User: How can a binder grip a surface where greasy side chains lie among charges and backbone groups that water already satisfies? This site, on small ribosomal subunit protein bS6 from Candidatus Karelsulcia muelleri, spans a helix, a strand and the chain's tail.

Target: MKYETVLIITPVLSSEKIKLTTLEYINYLIINKANLMFEEHWGVKKLAYPIKKKKYGFYHIFYYSANPKLIYNLDFKLNRDEKIIRFLTVKIGNEAFSYYKSSKKDVF

Starting minibinder: MLNKLVKKIMLMILNSIKKTDPKDVEEISALIRYLIIVANYIEDEKIRKKFGEKFREFYKKFLKDPGKSLDKTIDELIKIVEEIQ

Predicted complex (target, then binder):
Amino acid sequence: MKYETVLIITPVLSSEKIKLTTLEYINYLIINKANLMFEEHWGVKKLAYPIKKKKYGFYHIFYYSANPKLIYNLDFKLNRDEKIIRFLTVKIGNEAFSYYKSSKKDVF
Amino acid sequence: MLNKLVKKIMLMILNSIKKTDPKDVEEISALIRYLIIVANYIEDEKIRKKFGEKFREFYKKFLKDPGKSLDKTIDELIKIVEEIQ
């Protein structure tokens, strides 16, 4: 199944700690045999309404395929992570997934 | 620290490729994709460029001769990753 997970990370972390947080979840995907296709760093964004008394958040998005059991376990991990002020995982269709893939720029 | 985690993850991926049956092209391709993504977290520009140059050599060999061992070029990539502080 193909998924998009949006992470909203607390803005009070340093740039290094934000990168550590995202890399922690990339490592989680590797260990659990997910197939990460693409990621996006949207940076700091104003929230439509405060979440946990924060008016801003650092947005990071993963596009990946995994089995549904992994999604359940990831949701549990995200819910317990104080650095994550909100997250949303959405199942995405093949057309949407192909669009994100075709807009990806190779970094090497 | 970020550099320590990047190094640990990249070494784990490279060693996983070495342990994977060379004929399991799809598994190796998935590991290569992770390697590319994590390599973008290398902060030292010199090391990142050095890794990229050797990676392109490794990837060309992978595409040219699927199913053949890549251990020599993987070992060269490991040496570069070990330069990460």

Model: It has to cover the nonpolar patches while giving buried polar groups new partners. All structures and outcomes here are computed, so treat them as plausible estimates rather than measurements.

User: The first candidate changes the binder's methionine 1 to alanine, isoleucine 36 to valine and tyrosine 41 to arginine. On the target, Met1 grazes Glu16 and Leu20, Ile36 meets Phe108, and Tyr41 lies against Lys19, Leu23 and Ile26 while hydrogen bonding to Thr22 and Glu39. What happens?

Model: The predicted effect is negative. Arg41 bonds to target Thr22 and forms a salt bridge with Glu39, but the ring's packing disappears. That loss may be responsible, though the substitutions are not separated.

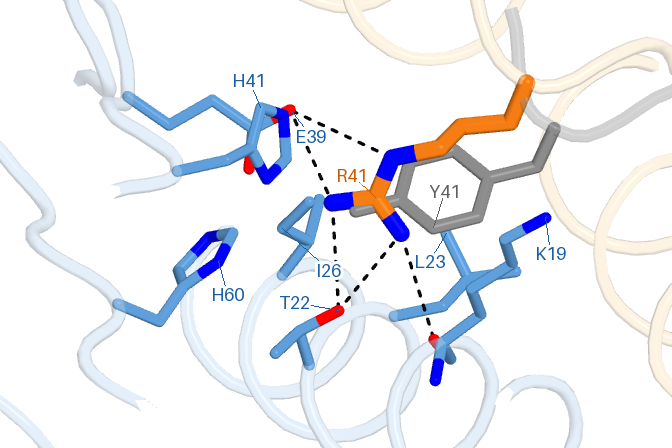
Tyrosine 41 to arginine near Lys19, Thr22, Leu23 and Glu39, with the old side chain gray, the new orange and target residues blue. Each close-up shows one of several predicted models, with close polar atoms joined by dashes; a bond that most other predictions lack is treated as absent in the text.

User: What about isoleucine 37 to tyrosine? The isoleucine rests on target Leu36.

Model: It is expected to hurt. The tyrosine reaches along the target strand from Leu36 to Glu39, but binder Tyr41 loses its hydrogen bonds and its contact with target Ile26. The new ring probably crowds its neighbor.

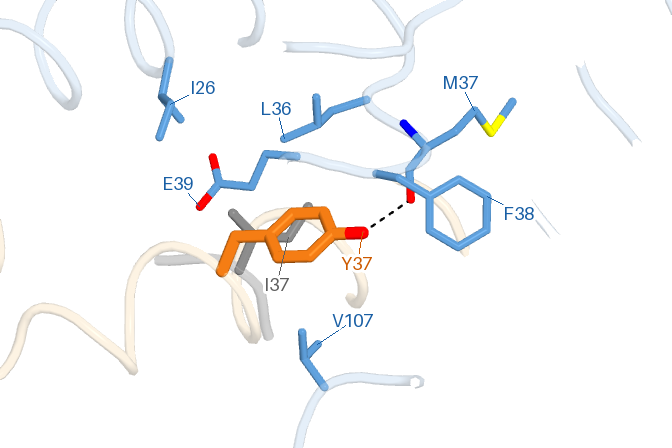
Isoleucine 37 to tyrosine beside target Leu36, Met37, Phe38 and Glu39.

User: And methionine 1 to lysine, leucine 5 to isoleucine and asparagine 40 to methionine? Leu5 touches target Leu20 and Leu23, and Asn40 touches target Val107.

Model: Predicted binding is about the same, so the start remains the working design. Ile5 keeps only target Leu20, and Met40 finds no stable partner, losses that seem tolerable.

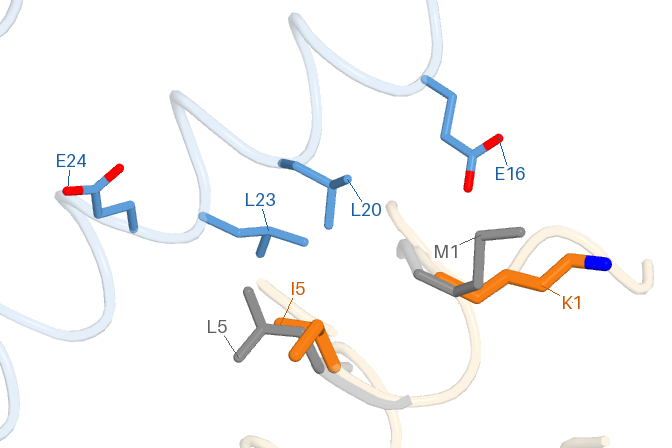
Leucine 5 to isoleucine and methionine 1 to lysine near target Glu16, Leu20 and Leu23.

User: Next come isoleucine 13 to methionine and arginine 56 to tyrosine. Ile13 contacts target Ile30, while Arg56 brushes target Phe108.

Model: The modelled interface deteriorates. Met13 still meets target Ile30, but binder Met12 no longer does, and Tyr56 holds nothing. The adjacent methionines may compete for space.

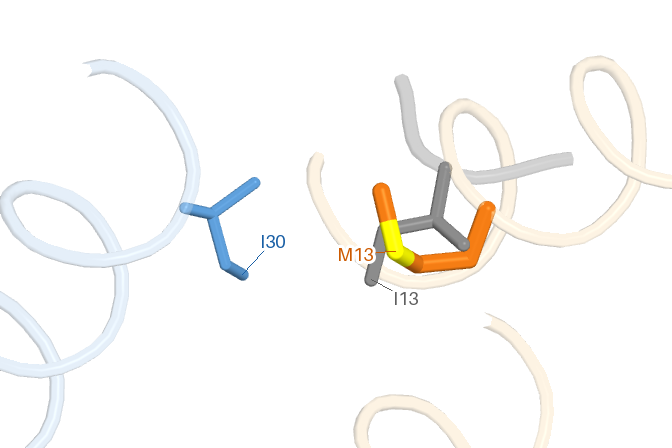
Isoleucine 13 to methionine beside target Ile30.

User: How about valine 6 to glutamate, tyrosine 34 to phenylalanine and arginine 48 to alanine? Val6 skims target Leu23, and Arg48 has no regular partner. Tyr34 nestles against target Ile26 and Ile30 and bonds to the backbone of Ala34 and Leu36.

Model: This candidate is far less likely to bind, by the model, which cannot place it reliably. A charge near a greasy patch or the missing hydroxyl could contribute, but neither is isolated.

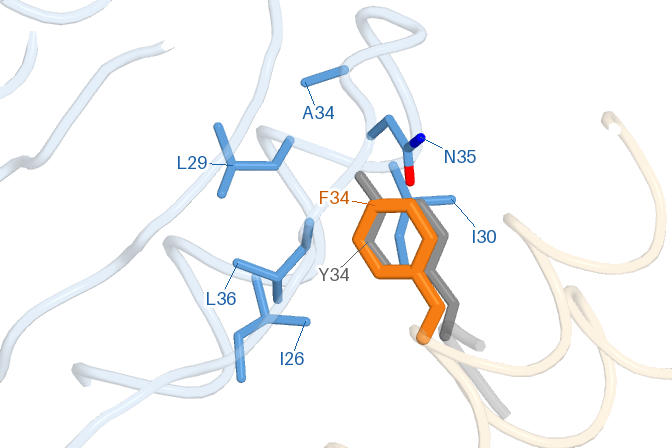
Tyrosine 34 to phenylalanine among target Ile26, Ile30, Ala34 and Leu36.

User: Consider isoleucine 9 to leucine, asparagine 40 to arginine and arginine 56 to lysine. Ile9 sits against target Leu23 and Asn27, and the others face the tail.

Model: The prediction hardly moves. Leu9 keeps the same partners, as suits a similar side chain, while Arg40 only grazes target Asp106 and Val107. None is kept.

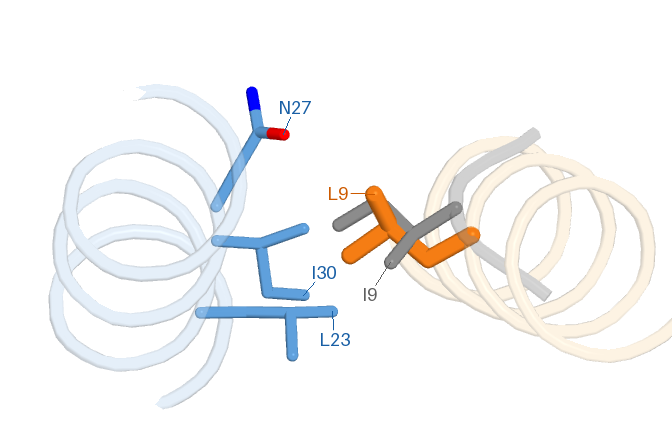
Isoleucine 9 to leucine near target Leu23, Asn27 and Ile30.

User: What of leucine 2 to lysine with asparagine 40 to histidine? Leu2 contacts target Glu16, Lys19 and Leu20, with its backbone bonded to Glu16, and Asn40 meets target Val107.

Model: The pair is predicted to diminish binding. His40 adds target Phe108, but Lys2 gives up target Glu16 and Leu20 for Leu23. Its positive charge may sit poorly beside target Lys19.

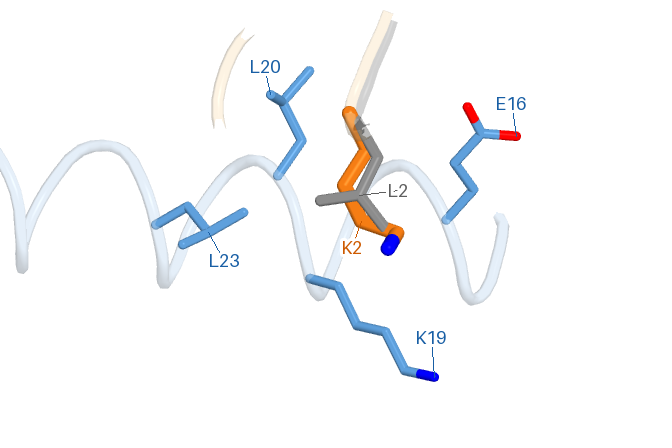
Leucine 2 to lysine among target Glu16, Lys19, Leu20 and Leu23.

User: And isoleucine 9 to valine alone, where the binder meets target Leu23 and Asn27?

Model: The modelled interface improves, and this becomes the working design. Val9 touches only target Asn27, while binder Ile36 gains target Val107. A shorter side chain may let the binder settle better, consistent with the larger leucine bringing no gain.

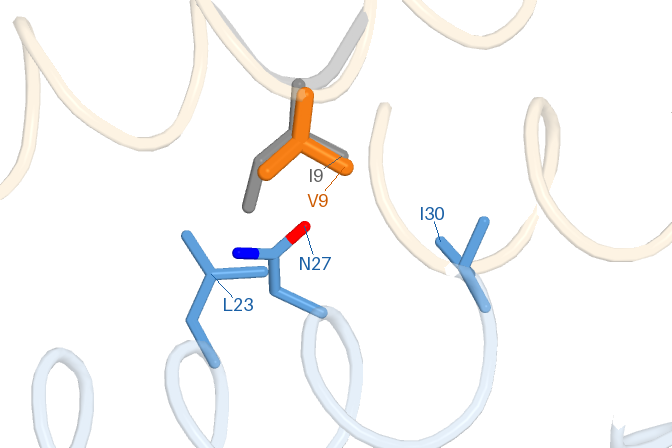
Isoleucine 9 to valine near target Leu23, Asn27 and Ile30.

User: Binder Ile37 now touches target Leu36 and Glu39. What does isoleucine 37 to leucine do?

Model: Its predicted effect is negative. Leucine keeps those partners, and binder Glu43 gains a salt bridge to target Lys19, so the contacts do not explain the result.

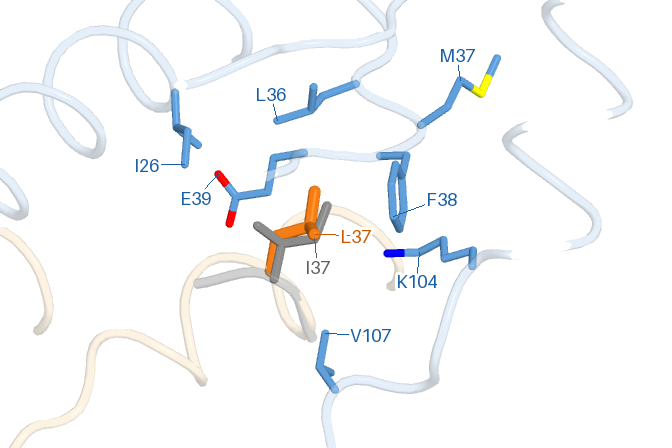
Isoleucine 37 to leucine beside target Leu36 and Glu39.

User: Take leucine 5 to glutamine, arginine 33 to glutamate and tyrosine 34 to phenylalanine. Leu5 covers target Leu20, Leu23 and Glu24, Arg33 bonds to target Asn35 and leans on Met37, and Tyr34 bridges helix and strand.

Model: They are expected to hurt badly, and no dependable bound arrangement emerges. Phe34 again accompanies a collapse, but the polar glutamine or the charge reversal could also be responsible.

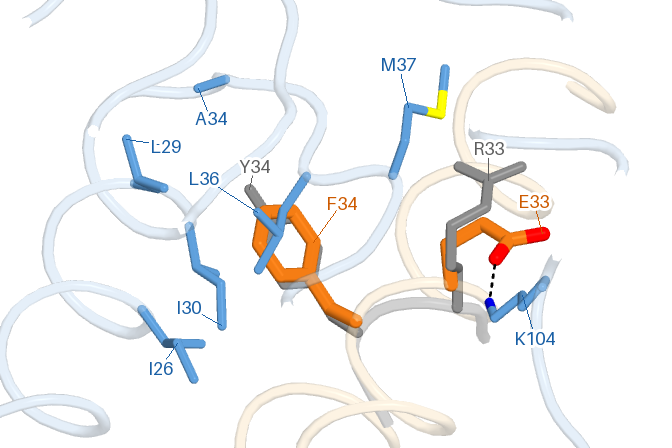
Tyrosine 34 to phenylalanine and arginine 33 to glutamate near target Ile30, Leu36 and Met37.

User: What about arginine 33 to leucine, isoleucine 36 to valine and tyrosine 59 to alanine? Arg33 meets target Asn35 and Met37, Ile36 spans target Val107 and Phe108, and Tyr59 has no lasting contact.

Model: Binding becomes less likely, by the model. Leu33 cannot hydrogen bond to target Asn35, and the shorter Val36 loses target Val107. Either loss might matter.

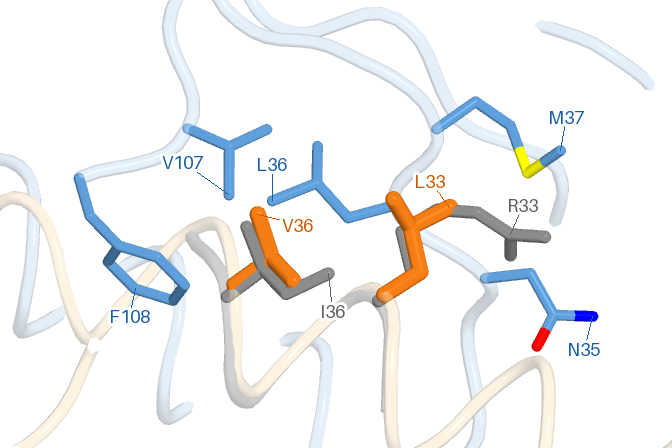
Arginine 33 to leucine and isoleucine 36 to valine near target Asn35, Met37, Val107 and Phe108.

User: And leucine 2 to tyrosine with isoleucine 36 to methionine? Leu2 lies against target Glu16 and Lys19, and Ile36 against target Val107 and Phe108.

Model: The modelled interface deteriorates sharply. Tyr2 keeps its partners, but Met36 loses target Phe108, and binder Tyr41 loses target Lys19. The new shapes may disturb both areas.

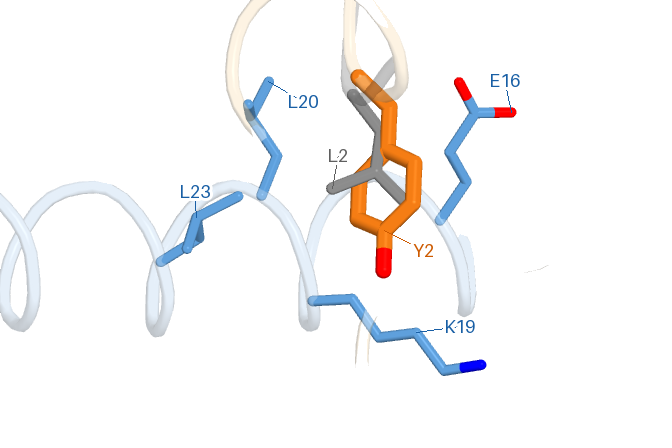
Leucine 2 to tyrosine beside target Glu16 and Lys19.

User: How does arginine 33 to asparagine fare, given the arginine's hold on target Asn35 and Met37?

Model: The predicted effect is neutral, and arginine stays. Asn33 bonds to the backbone of target Leu36 and Met37, suggesting that other hydrogen bonds to this strand can compensate.

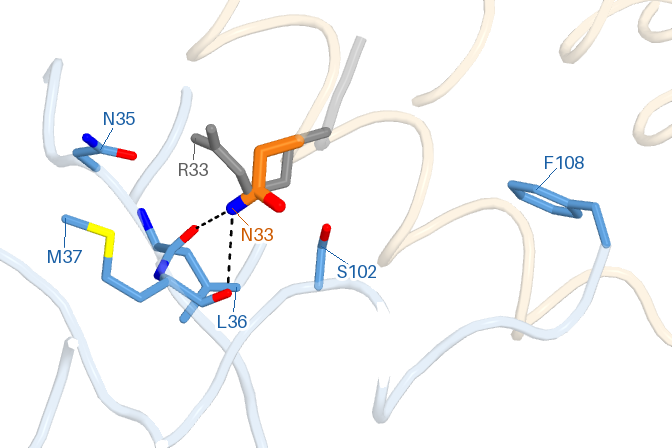
Arginine 33 to asparagine beside target Asn35, Leu36 and Met37.

User: Next are methionine 12 to arginine and leucine 31 to tryptophan. Met12 rests on target Ile30, and Leu31 has no consistent partner.

Model: Together they are predicted to boost binding, and both join the working design. Trp31 covers target Ile30, while Arg12 bonds to target Asn27 and reaches Ile31. The wider coverage probably helps, though neither earns the credit alone.

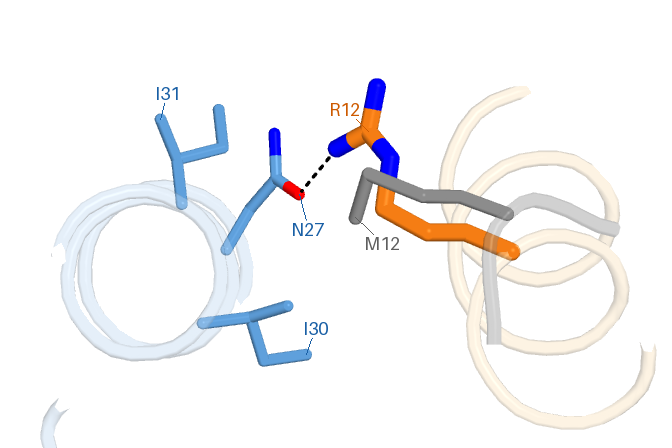
Methionine 12 to arginine near target Asn27, Ile30 and Ile31.

User: What of tyrosine 34 to alanine with tyrosine 59 to arginine? Tyr34 touches target Ile26, Ile30 and Leu36 and bonds to the Ala34 backbone, while Tyr59 remains unengaged.

Model: Expected binding is roughly unchanged, and the pair is not adopted. The alanine hardly reaches the target, while Arg59 pairs with target Asp106 and bonds to the Phe108 backbone, possibly compensating. The tyrosine's hydroxyl therefore seems dispensable here.

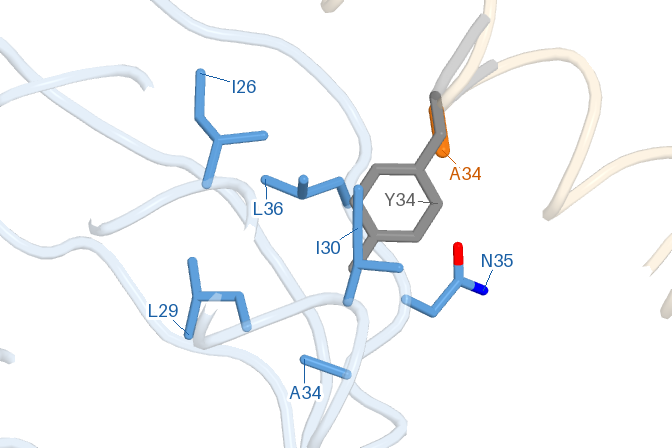
Tyrosine 34 to alanine among target Ile26, Ile30, Ala34 and Leu36.

User: And methionine 1 to tryptophan with valine 6 to leucine? Met1 skims target Glu16 and Leu20, and Val6 now presses on target Leu23.

Model: They are expected to hurt. Local contacts persist, but binder Arg12 loses target Asn27 and Ile31, and binder Ile36 loses target Val107. Extra bulk may shift the binder's first helix.

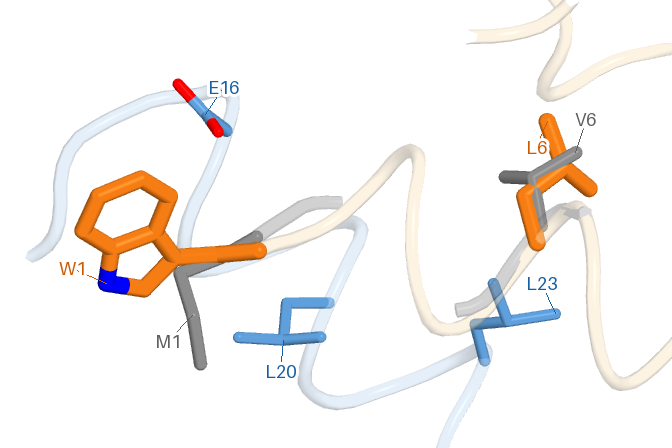
Methionine 1 to tryptophan and valine 6 to leucine near target Glu16, Leu20 and Leu23.

User: Consider methionine 1 to phenylalanine, tyrosine 34 to valine and isoleucine 36 to tyrosine. Met1 is at the fringe, Tyr34 bridges helix and strand, and Ile36 holds the tail.

Model: The predicted effect is negative. Val34 lacks the contact with target Ile26 and the backbone bond, while binder Ala39 and Phe51 lose target Phe108. Since alanine at 34 can be tolerated, crowding by Tyr36 is a plausible contributor.

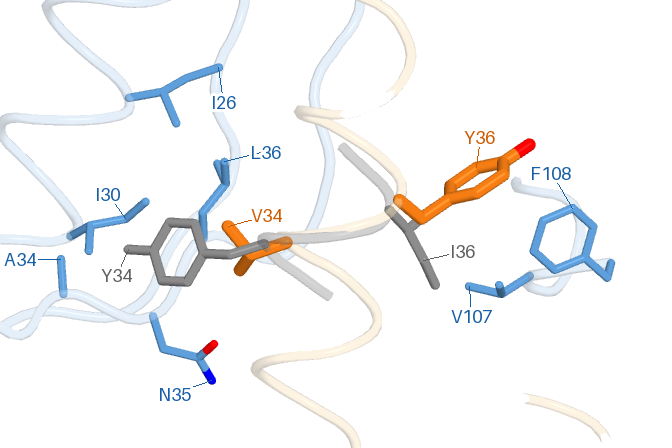
Tyrosine 34 to valine and isoleucine 36 to tyrosine near target Ile30, Leu36, Val107 and Phe108.

User: What does tyrosine 59 to arginine do by itself, starting from no stable contact?

Model: It makes little predicted difference, so the working design stands. Arg59 forms a salt bridge with target Asp106, but binder Ile36 loses target Val107, perhaps cancelling the gain.

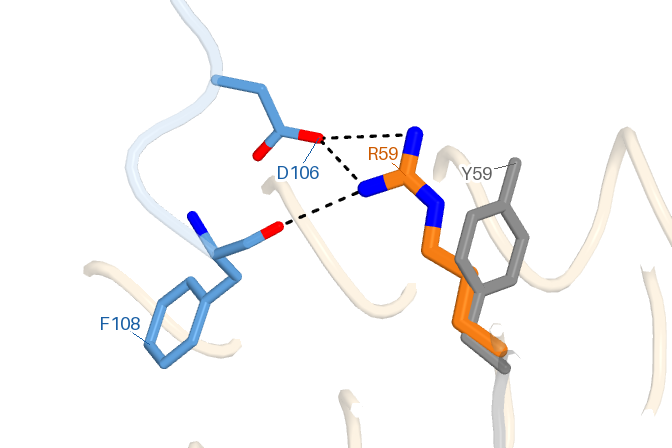
Tyrosine 59 to arginine beside target Asp106 and Phe108.

User: And methionine 1 to asparagine, arginine 12 to phenylalanine and tyrosine 59 to arginine? Met1 grazes the target helix, Arg12 engages target Asn27 and Ile31, and Tyr59 is free.

Model: This candidate is more likely to bind, by the model, and all three are kept. Phe12 covers target Ile30, Arg59 engages target Asp106 and the Phe108 backbone, and binder Arg33 and Tyr34 add hydrogen bonds to the strand. Arg59 alone is neutral and Asn1 stays peripheral, so Phe12 or the combination may be responsible.

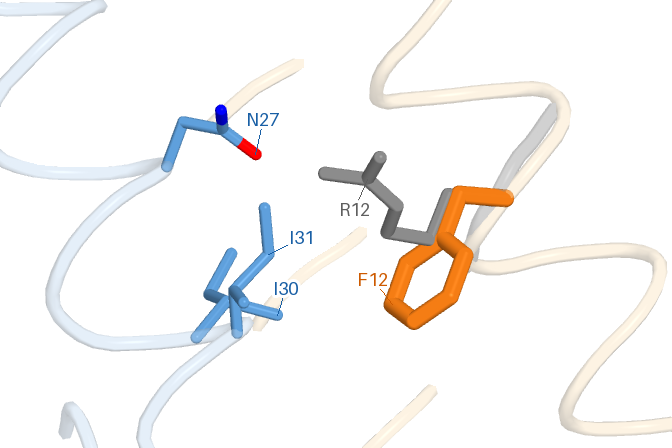
Arginine 12 to phenylalanine near target Asn27, Ile30 and Ile31.

User: Which design is best overall?

Model: That one, which is predicted to bind far better than the start. It carries methionine 1 to asparagine, isoleucine 9 to valine, methionine 12 to phenylalanine, leucine 31 to tryptophan and tyrosine 59 to arginine.

Final sequence: NLNKLVKKVMLFILNSIKKTDPKDVEEISAWIRYLIIVANYIEDEKIRKKFGEKFREFRKKFLKDPGKSLDKTIDELIKIVEEIQ

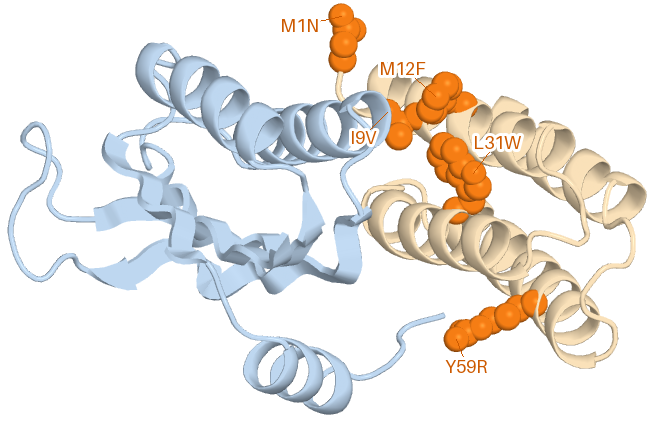
The final complex, with the target pale blue, the binder pale orange and side chains that differ from the start as orange spheres.

User: So what does this target want from a binder?

Model: Along the target helix, the predictions favor modest aliphatic side chains: binder Leu2, Leu5, Val6 and Val9. Near target Ile30 they favor the aromatic Phe12 and Trp31, though each arrives with other substitutions.

Along the strand, they favor a hydrogen bonding side chain at binder position 33, isoleucine at 37, and Tyr41, which combines ring packing with bonds to target Thr22 and Glu39. Binder Tyr34 suits the gap between helix and strand without being indispensable. At the tail, they favor keeping binder Ile36 and covering target Phe108, with binder Arg59 facing target Asp106 as part of a combination.

They disfavor tyrosine or leucine at binder position 37. With less certainty, because these substitutions come in groups, they also argue against phenylalanine at 34, arginine at 41, charge or extra bulk at 2 and 6, and replacing Ile36.